The target is a ComF family protein from an Acidimicrobiales bacterium.

Target sequence: MLLPTCCVACGVVGPRLCGPCSRSLVPARPLPVPAGLDGCYALIDYAGTGRAVVSAVKFRHDRSLAAVLAPALARVLPSAEVARTPVITWCPTSGRRRRDRGYDQAEVLARAVGRSLGLPVHRLLRRGAGAPQTGRSAADRRRPLPLVARGRVPAQIVVVDDVCTTGATLEAAAAAVRGAGAARVIGLVLAATPPPRSAGRAQATSCASRQPLQAERA

Starting binder sequence: MKAERIETEEDFEKFLKSVDASEEAKKEARERFRKLKKKYPGNYRIIFLYNEESDTFIGFVFPQ

Here is the predicted structure of the unmutated complex.
Amino acid sequence: MLLPTCCVACGVVGPRLCGPCSRSLVPARPLPVPAGLDGCYALIDYAGTGRAVVSAVKFRHDRSLAAVLAPALARVLPSAEVARTPVITWCPTSGRRRRDRGYDQAEVLARAVGRSLGLPVHRLLRRGAGAPQTGRSAADRRRPLPLVARGRVPAQIVVVDDVCTTGATLEAAAAAVRGAGAARVIGLVLAATPPPRSAGRAQATSCASRQPLQAERA
Amino acid sequence: MKAERIETEEDFEKFLKSVDASEEAKKEARERFRKLKKKYPGNYRIIFLYNEESDTFIGFVFPQ
């Protein structure tokens, strides 16, 4: 007898994403385009049920939930971008996390998107060796993540990831593939952080959801 | 799991016929589609997803 499945968001026995929780998914709002990308698109807001979905895909080996949402994610990519016949790739997780989990969630999403659109999917990126092993100052946190292209890359690329918060990973991916021959780079992510607030945006205050979570706000 | 871009009611009805959803779910989906089209007239991308595990349709709107 298999263990019963439960909704990833509310825990009620039944589908991995129950009817009420499915209906509570919030569509992503338009994203600021990270540096080096020609566009960036997301399916759902990274809040509430969207956080639970990303968590399940990322940490619970819920490959079936990723595959359930990928057809909708594929349709977020504008028809004009699909018509450019891009190659789909993804932002790889670390080798350690891939070994520990037995899969890469962004790879699962990318392959499902590619199947849904009839587009080729290739591993065009890897994590660079050694660079993050050196001490990193606070100033170094603004540097691109250590992503490296795996040789020459096609001119038209879509980079898939599970979540976009600051855009730093997508920026690093764009820099890597552009350095390797890409002319057009589009980001496609399952979930994204809400847009920044108005006048207070000079600092990363939309990420300040963490600052409201600091003890000083209790 | 199936998803489609929906521009017209004809597109939407074609999508409903392509999935094995209950008549209750289809009725709810039609009402949501009408509400979305009324709220978002013009050139919005509307995407419907059918989750067969929960017999539920989800509509997304991307206003650009």

All structures and binding changes described here are computed from modelled interfaces, and none is measured.

## Candidate 1: E4Y

Glu4, in the binder's first strand, forms a salt bridge with target Arg75. With E4Y, predicted affinity is lower, and the starting design remains the parent. The model cannot place this candidate reliably, plausibly because neutral tyrosine gives up the charge pairing.

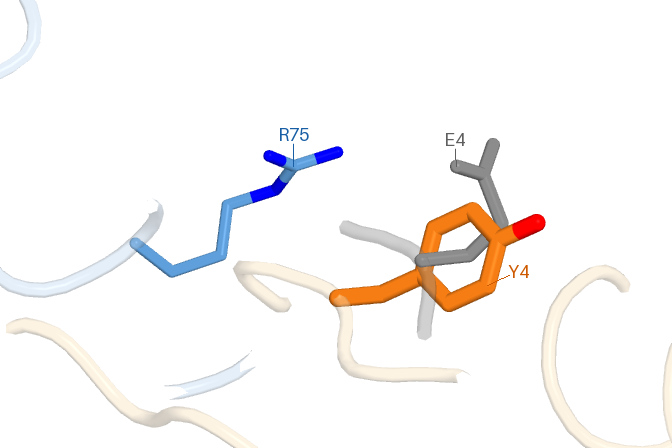
E4Y is shown with target Arg75, with the old side chain in gray, the new one in orange and target residues in blue. Here and below, any dashes link polar atoms that lie close in one sampled model; the text follows the consensus of the predictions, so the two can differ.

## Candidate 2: E28N

Glu28, in the binder's second helix, pairs with target Arg23. Predicted binding is essentially unchanged by E28N, which is not kept. Asn28 has no persistent partner, while binder Pro63 gains contact with target Pro30. This salt bridge appears dispensable.

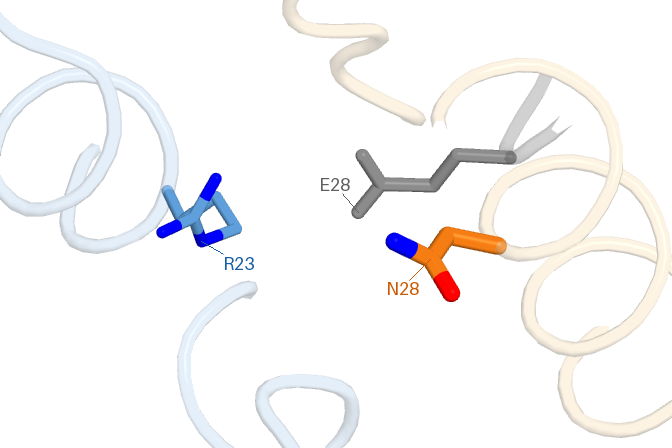
E28N is shown with target Arg23.

## Candidate 3: E53D

Binder loop residue Glu53 rests against target Pro15 and hydrogen-bonds to the Arg16 backbone. E53D leaves predicted affinity about the same, and the parent stays. The binder shifts, and Asp53 only grazes target Val68, suggesting that the original contacts contribute little.

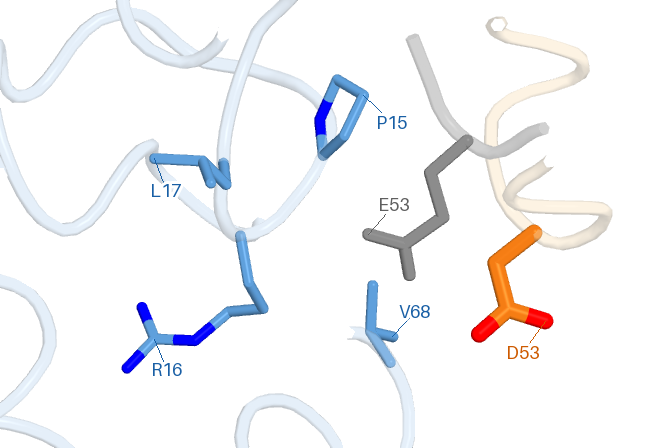
E53D is shown with target Pro15, Arg16, Leu17 and Val68.

## Candidate 4: A3I

Ala3, in the binder's first strand, lies against Pro71 and Ala72 of a target helix. Predicted affinity decreases with A3I, which is dropped. No dependable binding mode emerges; branched isoleucine may be too bulky for this close approach.

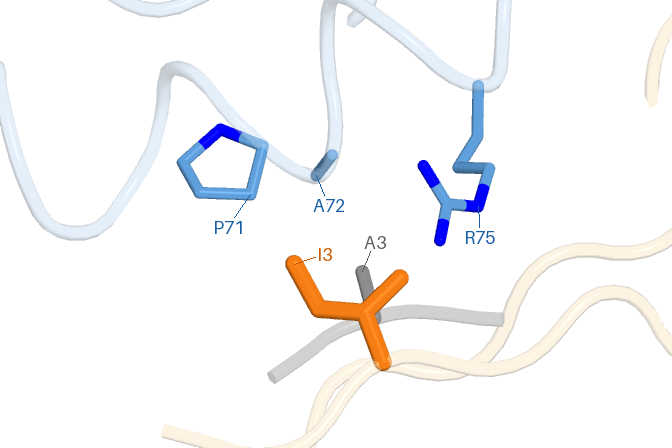
A3I is shown with target Pro71, Ala72 and Arg75.

## Candidate 5: E53R

This mutation reverses the charge of binder Glu53, which contacts target Pro15 and the Arg16 backbone. Predicted binding is weaker, so the parent is retained. The docking is uncertain. Since aspartate is tolerated, the cost may come from a long, positive side chain near target Arg16.

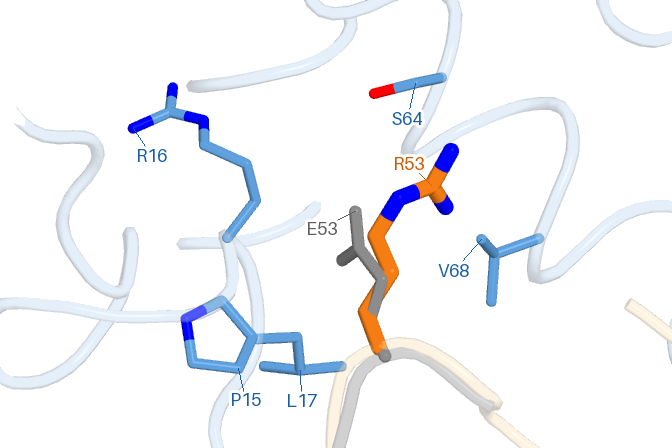
E53R is shown with nearby target residues, including Pro15 and Arg16.

## Candidate 6: F60T

Phe60, in the binder's third strand, sits against target Pro27, Leu43 and Ile44. F60T is expected to reduce affinity sharply and is discarded. The model finds no convincing arrangement, probably because small, polar threonine cannot cover this hydrophobic patch.

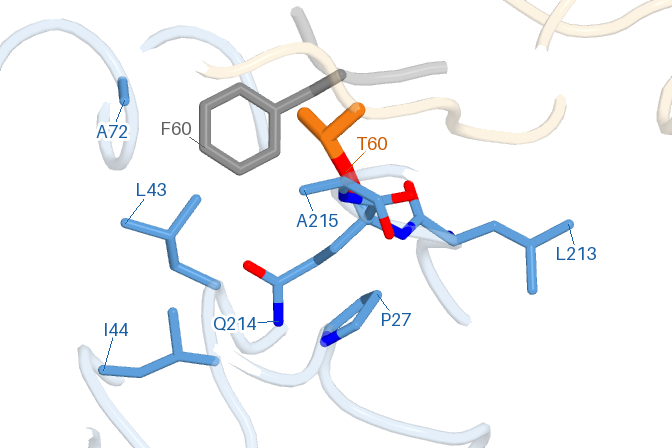
F60T is shown with nearby target residues, including Pro27, Leu43 and Ile44.

## Candidate 7: F60Y

Here a hydroxyl is added to binder Phe60, the ring contacting target Pro27, Leu43 and Ile44. Predicted affinity is lower, though less severely than with threonine, and phenylalanine stays. The placement is again unreliable. The ring may preserve some packing, while the hydroxyl is likely costly to bury among nonpolar groups.

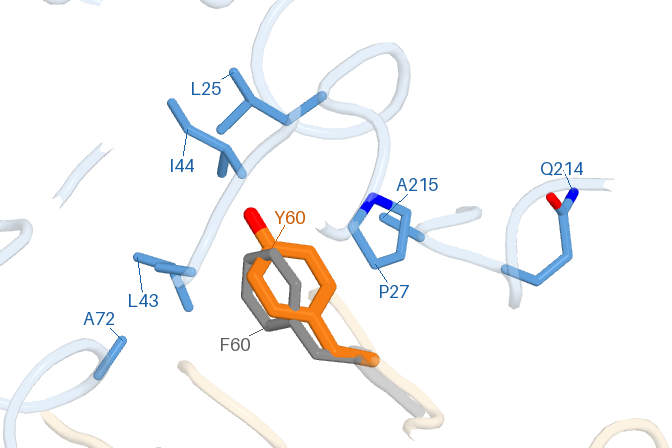
F60Y is shown with nearby target residues, including Leu25, Pro27, Leu43 and Ile44.

## Candidate 8: A3R

Arginine replaces binder Ala3, whose methyl group meets target Pro71 and Ala72. Predicted binding is much weaker, and the mutation is rejected. The complex is poorly defined. Crowding is a likely cause, perhaps compounded by repulsion from target Arg75.

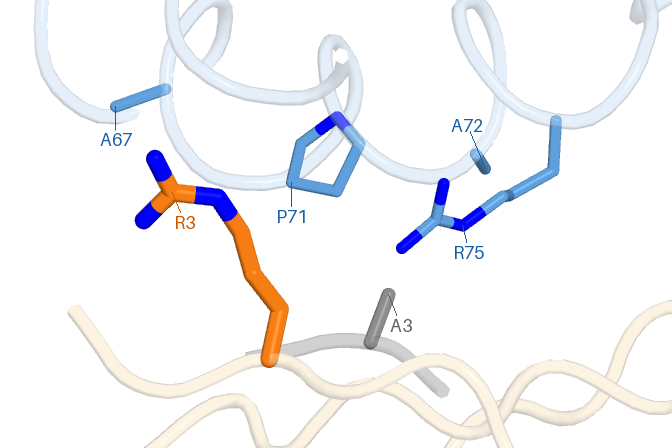
A3R is shown with target Ala67, Pro71, Ala72 and Arg75.

## Candidate 9: R5Y

Arg5, in the binder's first strand, hydrogen-bonds to the backbone of target Arg75 and Leu77, and lies against Arg75 despite their like charges. R5Y lowers predicted affinity and is not adopted. No clear binding geometry results. The backbone hydrogen bonds, which tyrosine is poorly shaped to reproduce, probably outweigh any repulsion.

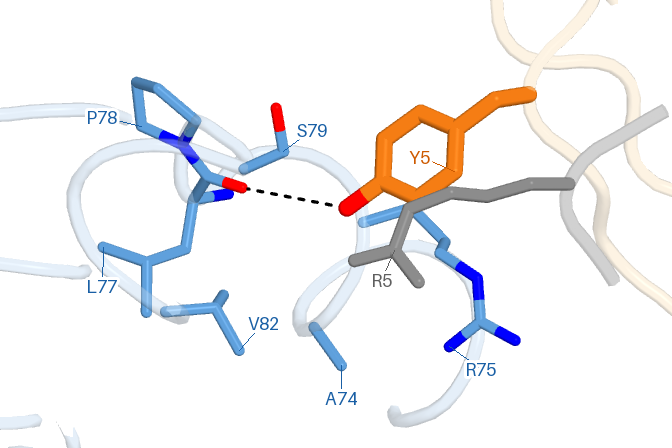
R5Y is shown with nearby target residues, including Arg75 and Leu77.

## Candidate 10: I47Y

Ile47, in the binder's second strand, nestles against target Arg75 and Val76. With I47Y, predicted affinity decreases substantially, leaving the parent in place. The model does not settle on an interface, suggesting that a large, polar-tipped ring fits poorly against this helix.

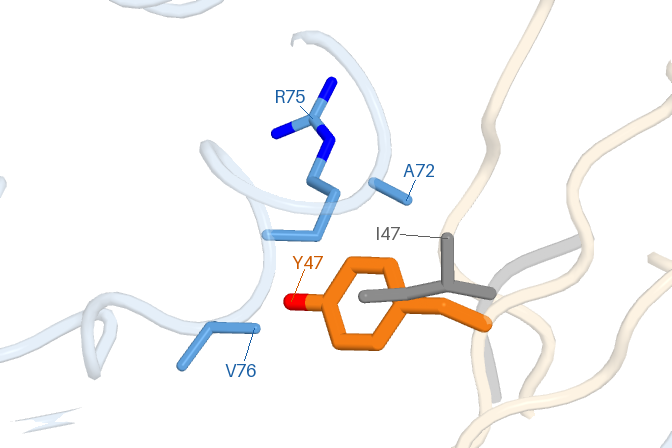
I47Y is shown with target Ala72, Arg75 and Val76.

## Candidate 11: A3K

Lysine is introduced at binder Ala3, opposite target Pro71 and Ala72. Predicted binding is greatly reduced, and alanine is kept. The binder's position is uncertain, and as with arginine, length and positive charge may both be at fault.

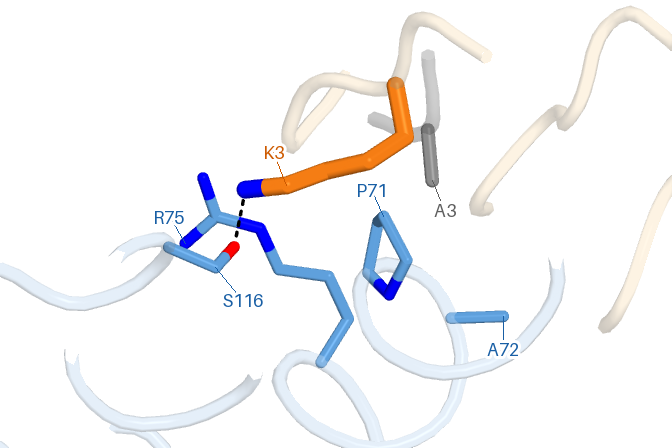
A3K is shown with nearby target residues, including Pro71, Ala72 and Arg75.

## Candidate 12: N51L

Asn51, in the binder's second strand, hydrogen-bonds to the backbone of target Leu17 and touches Val68. Predicted affinity is higher with N51L, and this candidate becomes the parent. Leu51 only brushes target Leu17, Ser22 and Val68, while binder Pro63 picks up target Ser209. Leucine may better suit the largely nonpolar surroundings, but such light contacts do not fully explain the gain.

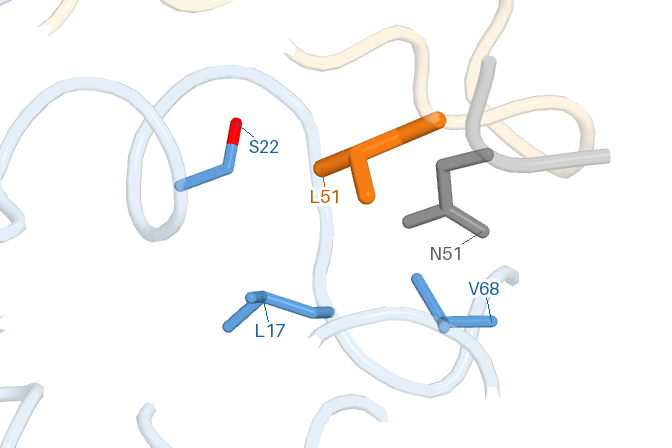
N51L is shown with target Leu17, Ser22 and Val68.

## Candidate 13: F62T

In the new parent, third-strand Phe62 contacts target Pro27, Leu43 and Val76. F62T is expected to enhance affinity greatly, and N51L/F62T becomes the parent.

Of those partners, Thr62 keeps only Leu43, and the binder repositions. Binder Arg32, Tyr40 and Leu49 gain contacts with target Arg23, Pro27 and Val68, respectively. Binder Glu53, Thr56 and Phe60 lose theirs with target Pro15, Gly19 and Pro27. Removing the bulky ring may let the sheet seat more favorably, with threonine's branched side chain well suited to a strand.

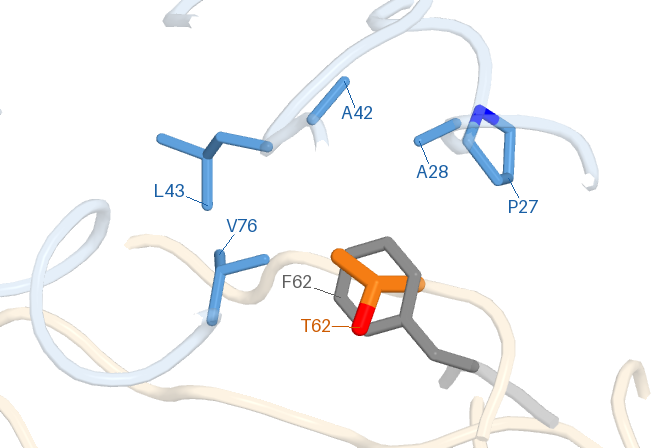
F62T is shown with target Pro27, Ala28, Ala42, Leu43 and Val76.

## Candidate 14: A3V

Binder Ala3 still meets target Pro71 and Ala72, and its backbone now hydrogen-bonds to Arg75. Predicted binding is weaker with A3V, which is set aside.

Val3 touches all these residues, but the backbone hydrogen bond disappears, along with binder Glu4's salt bridge to Arg75 and binder Leu49's contacts with target Leu69 and Ala72. Binder Arg45 gains a hydrogen bond to the target Val76 backbone, and Phe60 reaches Leu69, apparently without compensating. Even modest added bulk seems to disturb the neighboring interface.

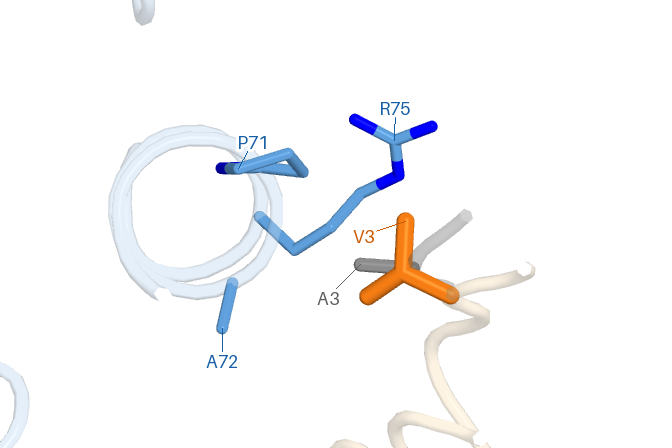
A3V is shown with target Pro71, Ala72 and Arg75.

## Candidate 15: R5Y

R5Y is now tested in N51L/F62T, where binder Arg5 still bonds to the backbone of target Arg75 and Leu77. Predicted affinity again decreases, so arginine remains. Tyr5 makes only glancing contact with Arg75. Binder Arg45 forms hydrogen bonds to the target backbone at Arg75 and Val76, but these seem an inadequate replacement.

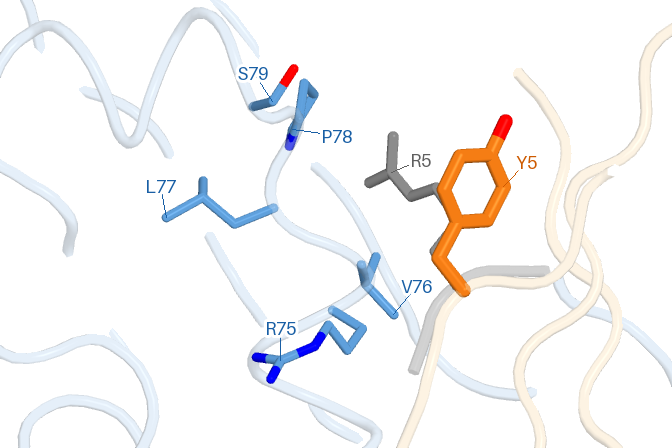
R5Y is shown with target Arg75, Val76, Leu77, Pro78 and Ser79.

## Candidate 16: L36Y

Leu36, in the binder's second helix, has no lasting contact with the target. Predicted binding is effectively unchanged by L36Y, and the parent stands. Tyr36 also stays off the interface, which likely explains the neutral result, although binder Thr62 gains contact with target Ala28.

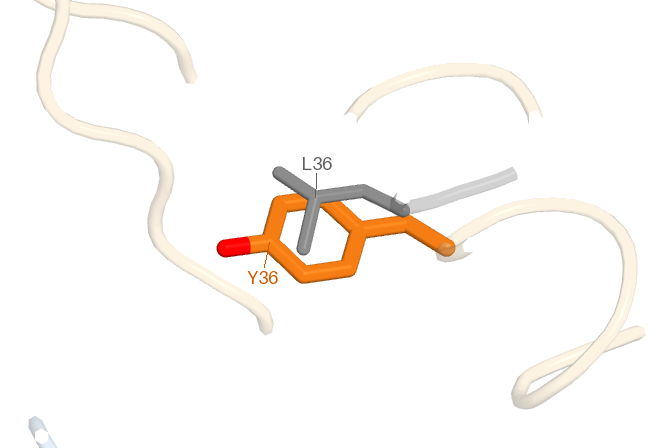
L36Y is shown, with no target residue close enough to be drawn.

## Candidate 17: A3M

Methionine replaces binder Ala3, which adjoins target Pro71 and Ala72 and bonds to Arg75 through its backbone. Predicted affinity is far lower, and the mutation is not carried forward.

Met3 contacts the same residues without the hydrogen bond. As with valine, binder Glu4 loses its salt bridge, and Leu49 leaves target Leu69 and Ala72 while Phe60 gains Leu69. Because methionine is uncharged, size is the simplest explanation common to all the substitutions here.

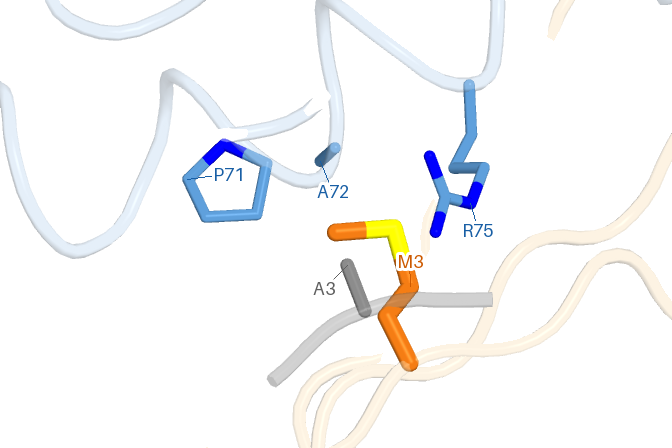
A3M is shown with target Pro71, Ala72 and Arg75.

## Final design and target preferences

The best design is candidate 13, N51L/F62T. Its predicted binding is much stronger than that of the starting design, and its interface is modelled with confidence.

Final binder sequence: MKAERIETEEDFEKFLKSVDASEEAKKEARERFRKLKKKYPGNYRIIFLYLEESDTFIGFVTPQ

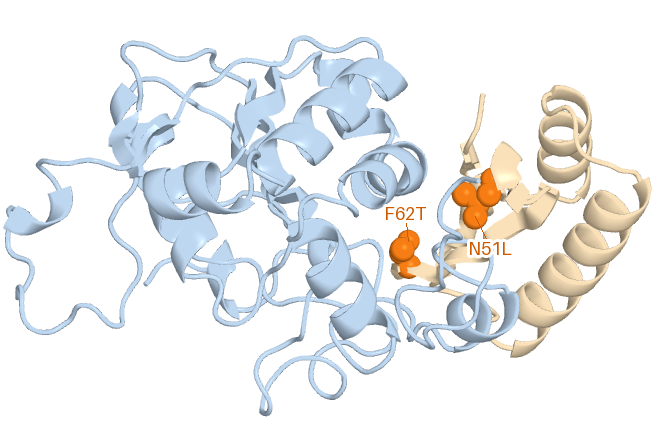
The final complex is shown with the target in pale blue, the binder in pale orange and the side chains that differ from the start as orange spheres.

The predictions favor a binder whose strands fit closely against the target helix spanning Val68 to Val76. Binder position 3 should stay small, since every larger replacement for alanine reduces predicted affinity. An acidic residue at position 4 pairs with target Arg75, and arginine at position 5 bonds to the backbone of Arg75 and Leu77. Tyrosine is disfavored at both.

The center calls for nonpolar side chains of matching size. Binder Ile47 meets target Ala72, Arg75 and Val76, while Phe60 covers Leu25, Leu43, Ile44 and Ala72. Tyrosine at either position, or threonine at 60, is best avoided. Binder Leu49 and Ile58 extend this surface, and Val61 and Pro63 engage the target loop from Pro27 to Pro30, although these positions are untested.

The model also prefers leucine to asparagine at binder position 51 and, by a wide margin, threonine to phenylalanine at 62, where less bulk seems to allow a better overall fit. Positions 28 and 36 tolerate the changes tried, and position 53 accepts either acidic residue but disfavors arginine.